# A nanobody against a Roadblock/LAMTOR2 domain

The starting design is a nanobody directed at a Roadblock/LAMTOR2 domain-containing protein from Nitrososphaera sp. Every structure and change in binding described here comes from prediction, not measurement.

Target sequence: MDLVTREYESLCEGVAGLAPSIIVSAVLSRGKVLASRVRPGIFIPEGKALDKILLQLDLLVGIPRTNEKAFGKVGYVVVNHGSGDHILFPLEGGHVMVVSVAGPYTHQLIQNVQRAIQDVAVRTGQSRS

Starting nanobody: QVQLQESGGGLVQAGGSLRLSCAASGTLDDDYVIGWYRQAPGKQREWVAGISSRGTAKYADFVKGRFTISRDNAKNTVFLQMNSLKPEDTAVYYCNRILPFNPRGPGPWGKGTQVTVSS

Computed backbone of the complex, before any changes:
Amino acid sequence: MDLVTREYESLCEGVAGLAPSIIVSAVLSRGKVLASRVRPGIFIPEGKALDKILLQLDLLVGIPRTNEKAFGKVGYVVVNHGSGDHILFPLEGGHVMVVSVAGPYTHQLIQNVQRAIQDVAVRTGQSRS
Amino acid sequence: QVQLQESGGGLVQAGGSLRLSCAASGTLDDDYVIGWYRQAPGKQREWVAGISSRGTAKYADFVKGRFTISRDNAKNTVFLQMNSLKPEDTAVYYCNRILPFNPRGPGPWGKGTQVTVSS
């Protein structure tokens, strides 16, 4: 396990602790789950269903990134479902952090996750700037 | 639609074992997760264990290796083998399907199966 993957595992654990409403925190890359923390009783999709979801999440982050020269870096994307929200955070290297939330949250949660992501980028020599 | 029926509960002395069954009628797709929950008198229903269609099993911390969940896909049945039972395991046990990323407990709930562990 390399340093970046170990740091992503620590990131998932730290983010899961930011609020009781966070049920999943995961780092995704190119059709794979690199790291995750999942509350007991919550399952992540498997097989082809997971493959489809990972492709959709890559597109949801990737498409607005094509406008970054005009509007600046993408900070996050929210997908609101009836069962809760998936909040997507672009990471370096084309990775995406997903935070799934099953209850009320404020923008402060998003800012706290962004801060945690930046701390990992500093520790691993990666930066969004 | 998938319907689930619990069975296998009973009275057992502390240290004993029971095997619960969750029989499914209807077609299960590849994303089906079957979970076991329990509810003791005066307490909230709590998750015990779950198993995915691919055999990935997860357990609540209080299980501590005493329970094993398994799945017989040919029979559309999920089992909970409960060993080293303690009086605090006394509860009505329910099974239900769990959708991936579903943070709310599943529903509707069946009648469950009573497990009583005497000291």
């Amino acid at each position: 396990m390399d340093l970046v993957t170990r740091e992503y595992e620590s990131l998932c654990e730290g983010v899961a602790g930011l609020a009781p409403s966070i049920i999943v925190s995961a780092v995704l890359s190119r059709g794979k789950v690199l790291a995750s923390r999942v509350r007991p009783g919550i399952f992540i999709p498997e097989g082809k269903a997971l493959d489809k979801i990972l492709l959709q999440l890559d597109l949801l982050v990737g498409i607005p990134r094509t406008n970054e020269k005009a509007f600046g870096k993408v900070g996050y994307v929210v997908v609101n479902h009836g069962s809760g929200d998936h909040i997507l955070f672009p990471l370096e290297g084309g990775h995406v952090m997903v935070v799934s939330v099953a209850g009320p949250y404020t923008h402060q949660l998003i800012q706290n996750v962004q801060r945690a992501i930046q701390d990992v980028a500093v520790r691993t020599g990666q930066s969004r700037s | 639609q998938v319907q689930l029926q619990e069975s296998g509960g009973g009275l057992v002395q502390a240290g004993g074992s029971l095997r619960l069954s969750c029989a499914a009628s209807g077609t299960l797709d590849d994303d089906y997760v079957i979970g076991w929950y329990r509810q003791a008198p005066g307490k909230q229903r709590e998750w015990v264990a779950g198993i995915s269609s691919r055999g990935t099993a997860k357990y609540a911390d209080f299980v501590k290796g005493r329970f094993t969940i398994s799945r017989d896909n040919a029979k559309n049945t999920v089992f909970l083998q409960m060993n080293s039972l303690k009086p605090e395991d006394t509860a009505v046990y329910y099974c239900n399907r769990i959708l991936p990323f579903n943070p709310r407990g599943p529903g509707p709930w069946g009648k469950g199966t009573q497990v009583t562990v005497s000291s």

Numbering runs sequentially along each chain and follows no antibody scheme. The nanobody sits across the target's loop from Gly41 to Glu46. Its CDR2 meets Phe43 and Glu46 there, while Val33 in CDR1 also rests on Phe43 and framework Trp47 lies against Gly41. CDR3 follows the same loop and reaches the neighbouring strands at target Ile23, Val24 and His86. Each candidate is made from the working design, the best so far, and compared with it.

## CDR2 and CDR3 along the Phe43 loop

The first candidate makes the substitution K58S in CDR2, where lysine lies against target Phe43. Predicted binding is much weaker, and no reliable pose emerges. Serine is probably too short to cover the ring as lysine's long chain does.

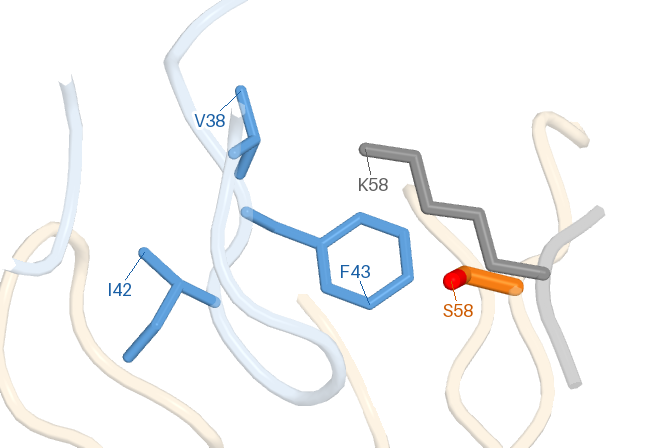
K58S near target Val38, Ile42 and Phe43, with the old side chain gray, the new one orange and target residues blue. Dashes in these pictures mark polar contacts in a single prediction; only those that persist from model to model count as bonds in the text.

The next combines R54I, F101Y and R104Q. Arg54 leans on target Glu46, and Arg104 has no lasting partner. Phe101 nestles among target Val24, Ile44, Pro45 and His86, its backbone hydrogen-bonded to that of Phe43. The set is predicted to be harmful and leaves the pose uncertain. A tyrosine hydroxyl may suit this largely nonpolar pocket poorly, though the other substitutions could be responsible.

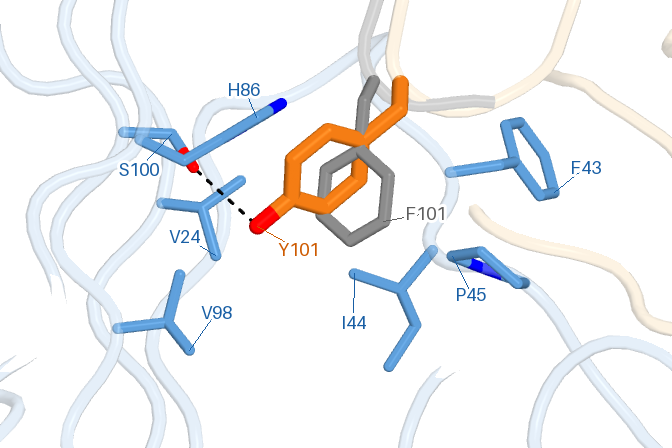
F101Y among target Val24, Phe43, Ile44, Pro45 and His86.

F101S, N102M and P103W rework the CDR3 tip: Phe101 in its pocket, Asn102 grazing target Ile42, and Pro103 against target Ile23 and Ala102. The modelled interaction gets weaker, with no clear placement. Emptying the pocket is a plausible cause, but it is not tested alone.

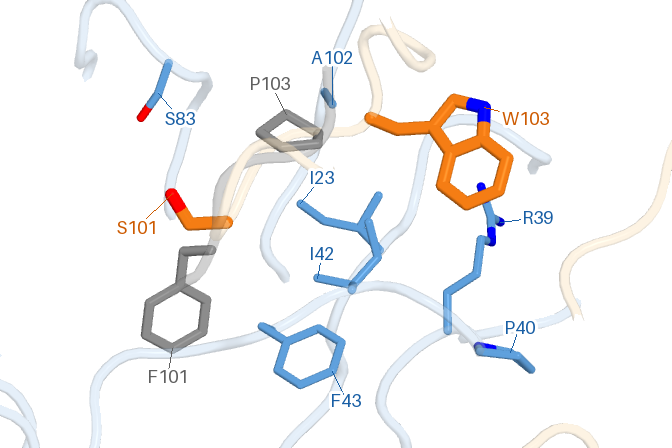
F101S and P103W near target Ile23, Ile42, Phe43 and Ala102.

G50S, K58M and I98T come together. In CDR2, Gly50 skims target Phe43 and Lys58 rests on it, while Ile98 in CDR3 makes no consistent contact. The combination is predicted to be very damaging, and its pose is unresolved. Methionine offers length without lysine's charged tip, which may matter, as may crowding from the new serine.

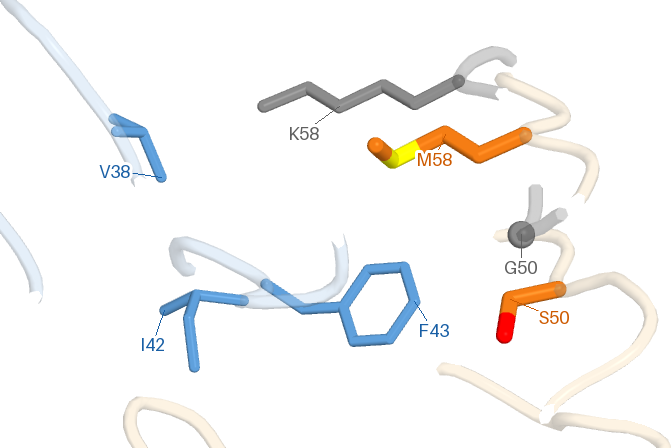
K58M and G50S beside target Val38, Ile42 and Phe43.

R54E reverses the charge of the CDR2 residue lying against target Glu46. Predicted binding is weaker. There is no dependable pose to inspect, but repulsion between neighbouring carboxylates is a reasonable inference.

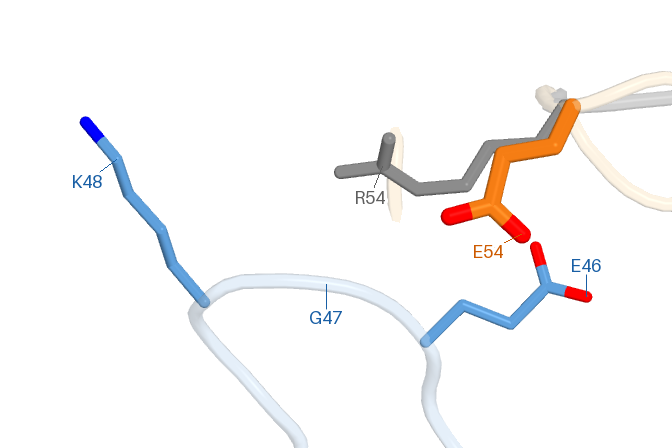
R54E, laid onto the earlier pose, near target Glu46, Gly47 and Lys48.

R54Y and K58I replace the same arginine along with the lysine on target Phe43. The modelled interaction gets much weaker, and the binder finds no settled position. Losing Lys58 again is the likely cost, although the tyrosine may contribute. The starting sequence remains the working design.

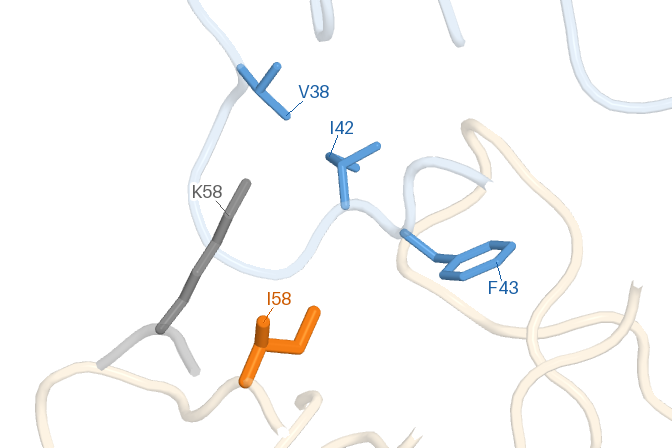
K58I beside target Val38, Ile42 and Phe43.

## The CDR3 tip and the surrounding loops

D31N, R54L and P103F span all three CDRs. Asp31 brushes target Glu46 and Ala49, Arg54 lies on Glu46, and Pro103 meets target Ile23 and Ala102. The trio is predicted to be advantageous and becomes the working design.

Phe103 keeps proline's partners, spreads over target His81, Gly84, Asp85 and His86, and makes a backbone-mediated hydrogen bond with Ser83. Asn31 settles on target Ala49, Leu54 stays against Glu46, and Asn102 now presses on Ile42. The broad ring appears to cover surface that proline cannot, though this candidate does not separate the substitutions.

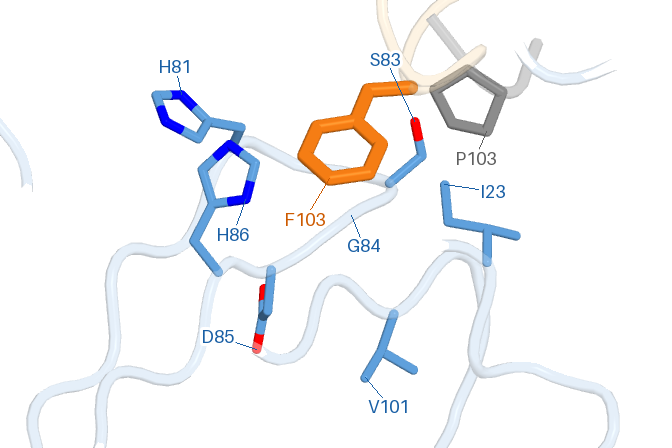
P103F near target Ile23, His81, Ser83, Gly84, Asp85 and His86, with the old binder laid onto the new pose.

L54R and F103P restore the original residues at target Glu46 and the His81–His86 patch, keeping Asn31. The reversal is predicted to be harmful. Arg54 still meets Glu46, but Pro103 touches only target Ile42, which Asn102 releases. The earlier gain therefore seems to need Leu54, Phe103 or both.

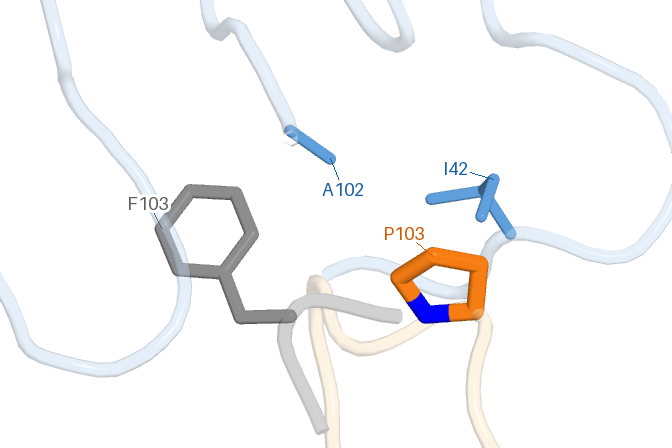
F103P near target Ile42 and Ala102, with the old binder laid onto the new pose.

S52N and K58L alter polar contacts in CDR2. Ser52 hydrogen-bonds to target Glu46, while Lys58 lies on Phe43 and, in this working design, hydrogen-bonds to the Ile42 backbone. Predicted binding is far weaker, without a trustworthy pose. Leucine cannot donate that bond, and asparagine may fit Glu46 less well. Every replacement of Lys58 is consistent with a need for both reach and a donor at the tip.

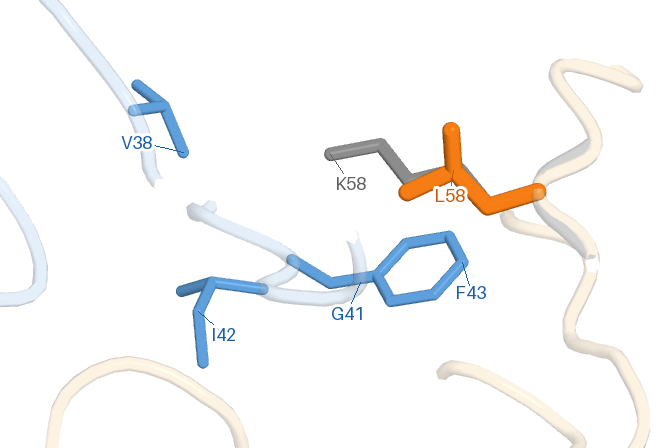
K58L, laid onto the earlier pose, near target Gly41, Ile42 and Phe43.

N31F and G50P change the CDR1 residue on target Ala49 and the glycine at the edge of Phe43. The pair is predicted to be severely damaging, and placement becomes uncertain. Proline could distort the strand entering CDR2, or phenylalanine could be too bulky.

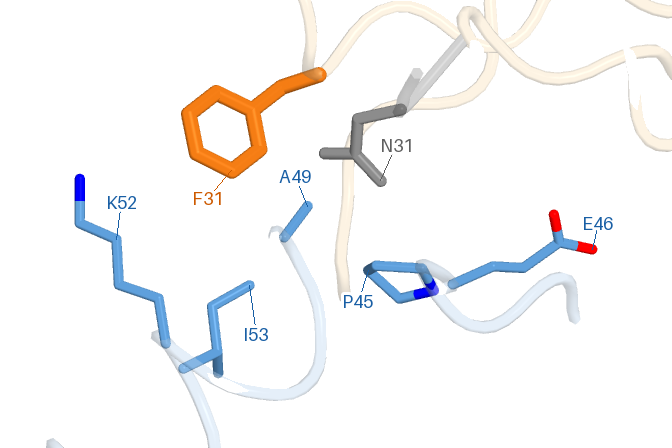
N31F near target Pro45, Glu46, Ala49 and Ile53.

R104T shortens a CDR3 residue that only grazes target Ser83. The modelled interaction gets weaker. Threonine grazes it too, but Asn102 loses target Ile42 and Phe103 loses His81. Arginine may help position the tip, or its charge may favor the nearby target Asp85.

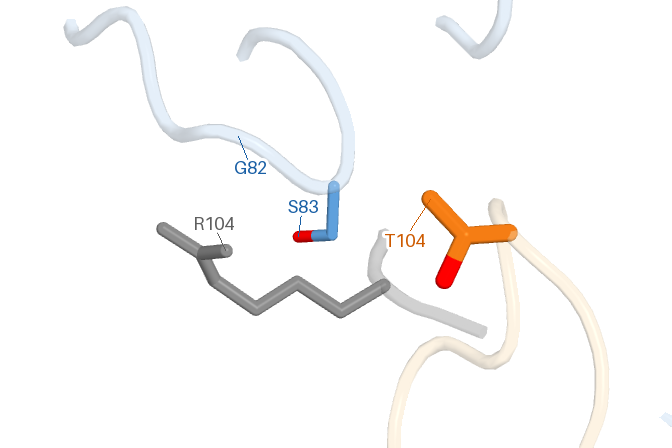
R104T beside target Gly82 and Ser83.

## Between Pro45 and His86

N31D, P100F and F103P replace Asn31 on target Ala49, Pro100 on Pro45, and Phe103 on the His81–His86 patch. Together they are predicted to be harmful. Phe100 reaches target Phe43 and Ile44 as well as Pro45, and Ser52 gains Phe43. However, Pro103 meets only target Ile42 and Ala102, Asn102 leaves Ile42, and Asp31 hardly reaches Ala49. These losses may outweigh whatever the new ring adds.

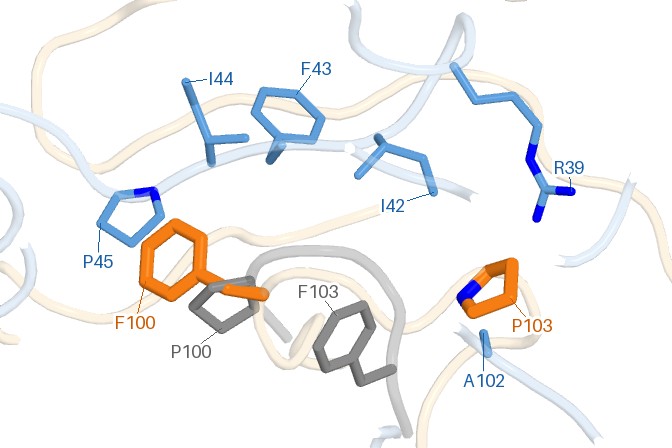
F103P and P100F near target Ile42, Phe43, Ile44, Pro45 and Ala102, with the old binder laid onto the new pose.

G50A, T56H and F103W enlarge Gly50 beside target Phe43, Thr56 with its hydrogen bond to Glu46, and Phe103 against His86 and its neighbours. Predicted binding is much weaker, and no convincing pose remains. Crowding at any of these sites, or loss of the threonine's bond, could explain it.

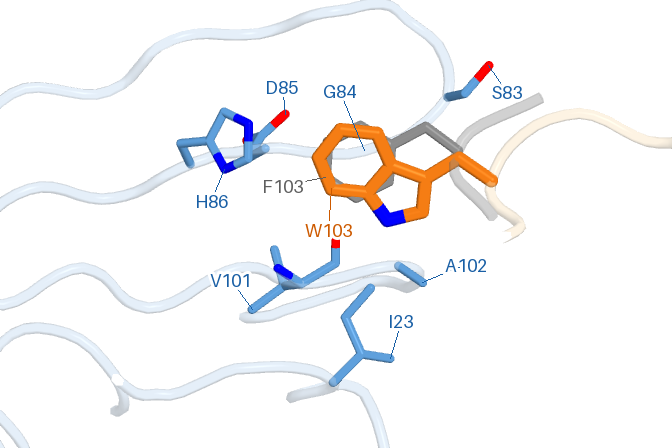
F103W near target Ile23, Ser83, Gly84, Asp85 and His86.

F103L alone exchanges the ring on the His81–His86 patch for a branched aliphatic chain. It is predicted to be damaging. Leucine abandons the patch for target Ile42, although Ser52 picks up Phe43. This isolates position 103 and suggests that hydrophobicity is not enough: the patch seems to need phenylalanine's flat shape and reach.

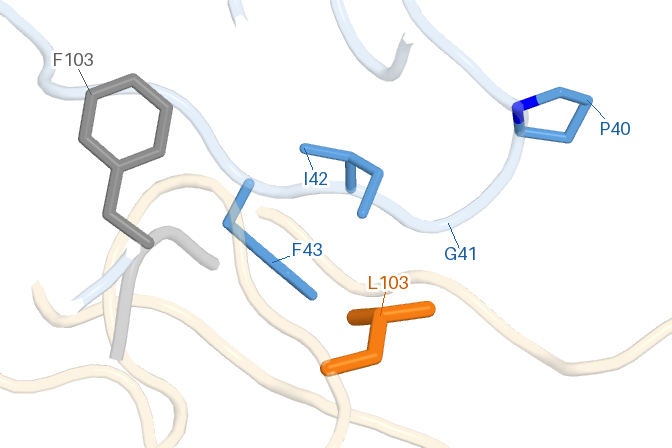
F103L near target Pro40, Gly41, Ile42 and Phe43, with the old binder laid onto the new pose.

I51M, L54K and P100I change Ile51 at the fringe of target Phe43, Leu54 on Glu46, and Pro100 on Pro45. The modelled interaction gets far weaker, with no secure pose to show why. Placing a positive charge near Glu46 does not rescue this combination.

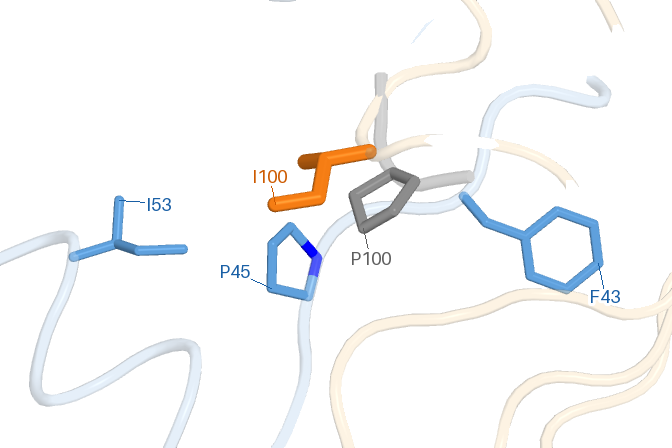
P100I near target Phe43, Pro45 and Ile53.

## CDR1 and the base of CDR3

N31F and V33K replace the CDR1 residues resting on target Ala49 and Phe43, respectively. The pair is predicted to be very harmful, and the pose is ill-defined. Lysine may push a long, charged chain into a tight nonpolar space, but N31F also appeared in an earlier large loss and remains suspect.

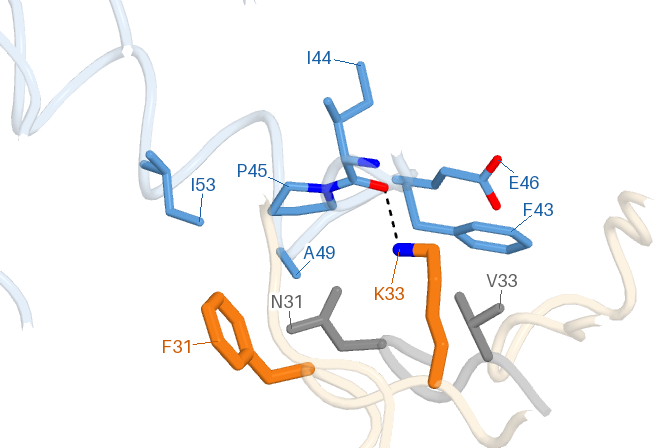
V33K and N31F near target Phe43, Pro45, Glu46 and Ala49.

L99Y changes a CDR3 residue with no regular target contact. It is predicted to be helpful and is carried forward. Tyrosine makes no regular contact either, and Phe103 loses target Ile23, so the contacts do not explain the gain. Support for the loop's shape is one possibility.

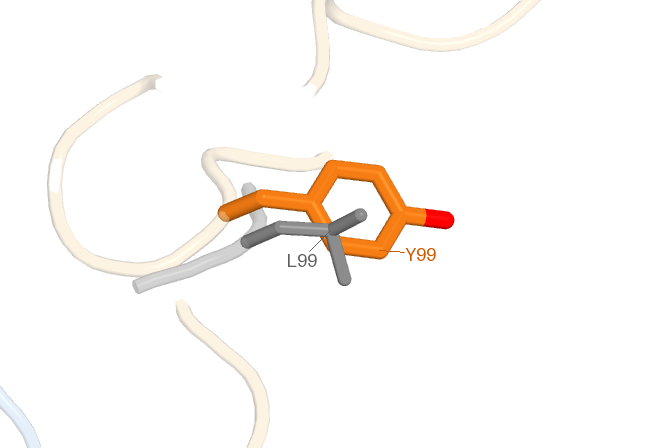
L99Y, with no target residue close enough to be drawn.

V33A and P100F shrink the valine on target Phe43 and enlarge the proline on Pro45. Predicted binding is stronger, and both are kept. Ala33 still touches Phe43, while Phe100 extends along target Phe43, Ile44 and Pro45, this time with Phe103 present. The smaller alanine may leave room for the ring, though neither substitution is tested alone.

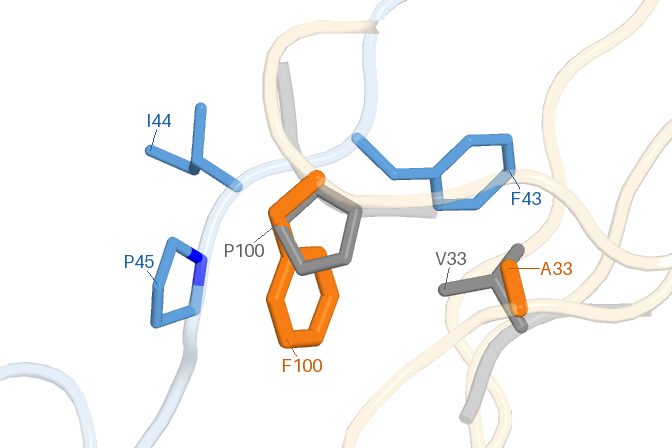
P100F and V33A against target Phe43, Ile44 and Pro45.

## The resulting interface

This candidate is the best overall, carrying D31N, V33A, R54L, L99Y, P100F and P103F. Its predicted binding is much stronger than that of the starting design, and its interface is modelled with confidence.

Final nanobody: QVQLQESGGGLVQAGGSLRLSCAASGTLDDNYAIGWYRQAPGKQREWVAGISSLGTAKYADFVKGRFTISRDNAKNTVFLQMNSLKPEDTAVYYCNRIYFFNFRGPGPWGKGTQVTVSS

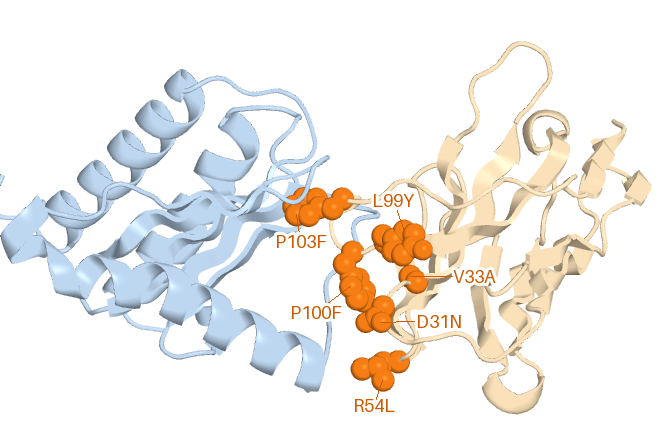
The whole final complex, with the target pale blue, the binder pale orange and side chains that differ from the start as orange spheres.

The predictions favor a binder that surrounds target Phe43 and lays aromatic rings on the adjacent surface. Phe100 follows the target loop to Pro45. Phe101 fills the pocket lined by target Ile23, Val24, Ile44, Pro45, His86 and Ser100, while its backbone bonds to Phe43. Phe103 covers target His81, Gly84 to His86, and Ala102. Of these rings, only Phe103 has its value shown by a single substitution.

Around them, the predictions favor Lys58 lying across target Phe43 and bonding to the Ile42 backbone, Arg104 beside the tip, and Tyr99 despite its lack of direct contact. The favored design also has small residues at binder positions 33 and 50, and meets target Glu46 with the hydroxyls of Ser52 and Thr56 and with Leu54.

The clearest things to avoid are a short side chain at binder position 58, an acid at 54, leucine at 103 and threonine at 104. Bulk at 31, lysine at 33 and replacements of Gly50 or Phe101 also accompany weaker predicted binding, but only in combinations, so those warnings are less certain.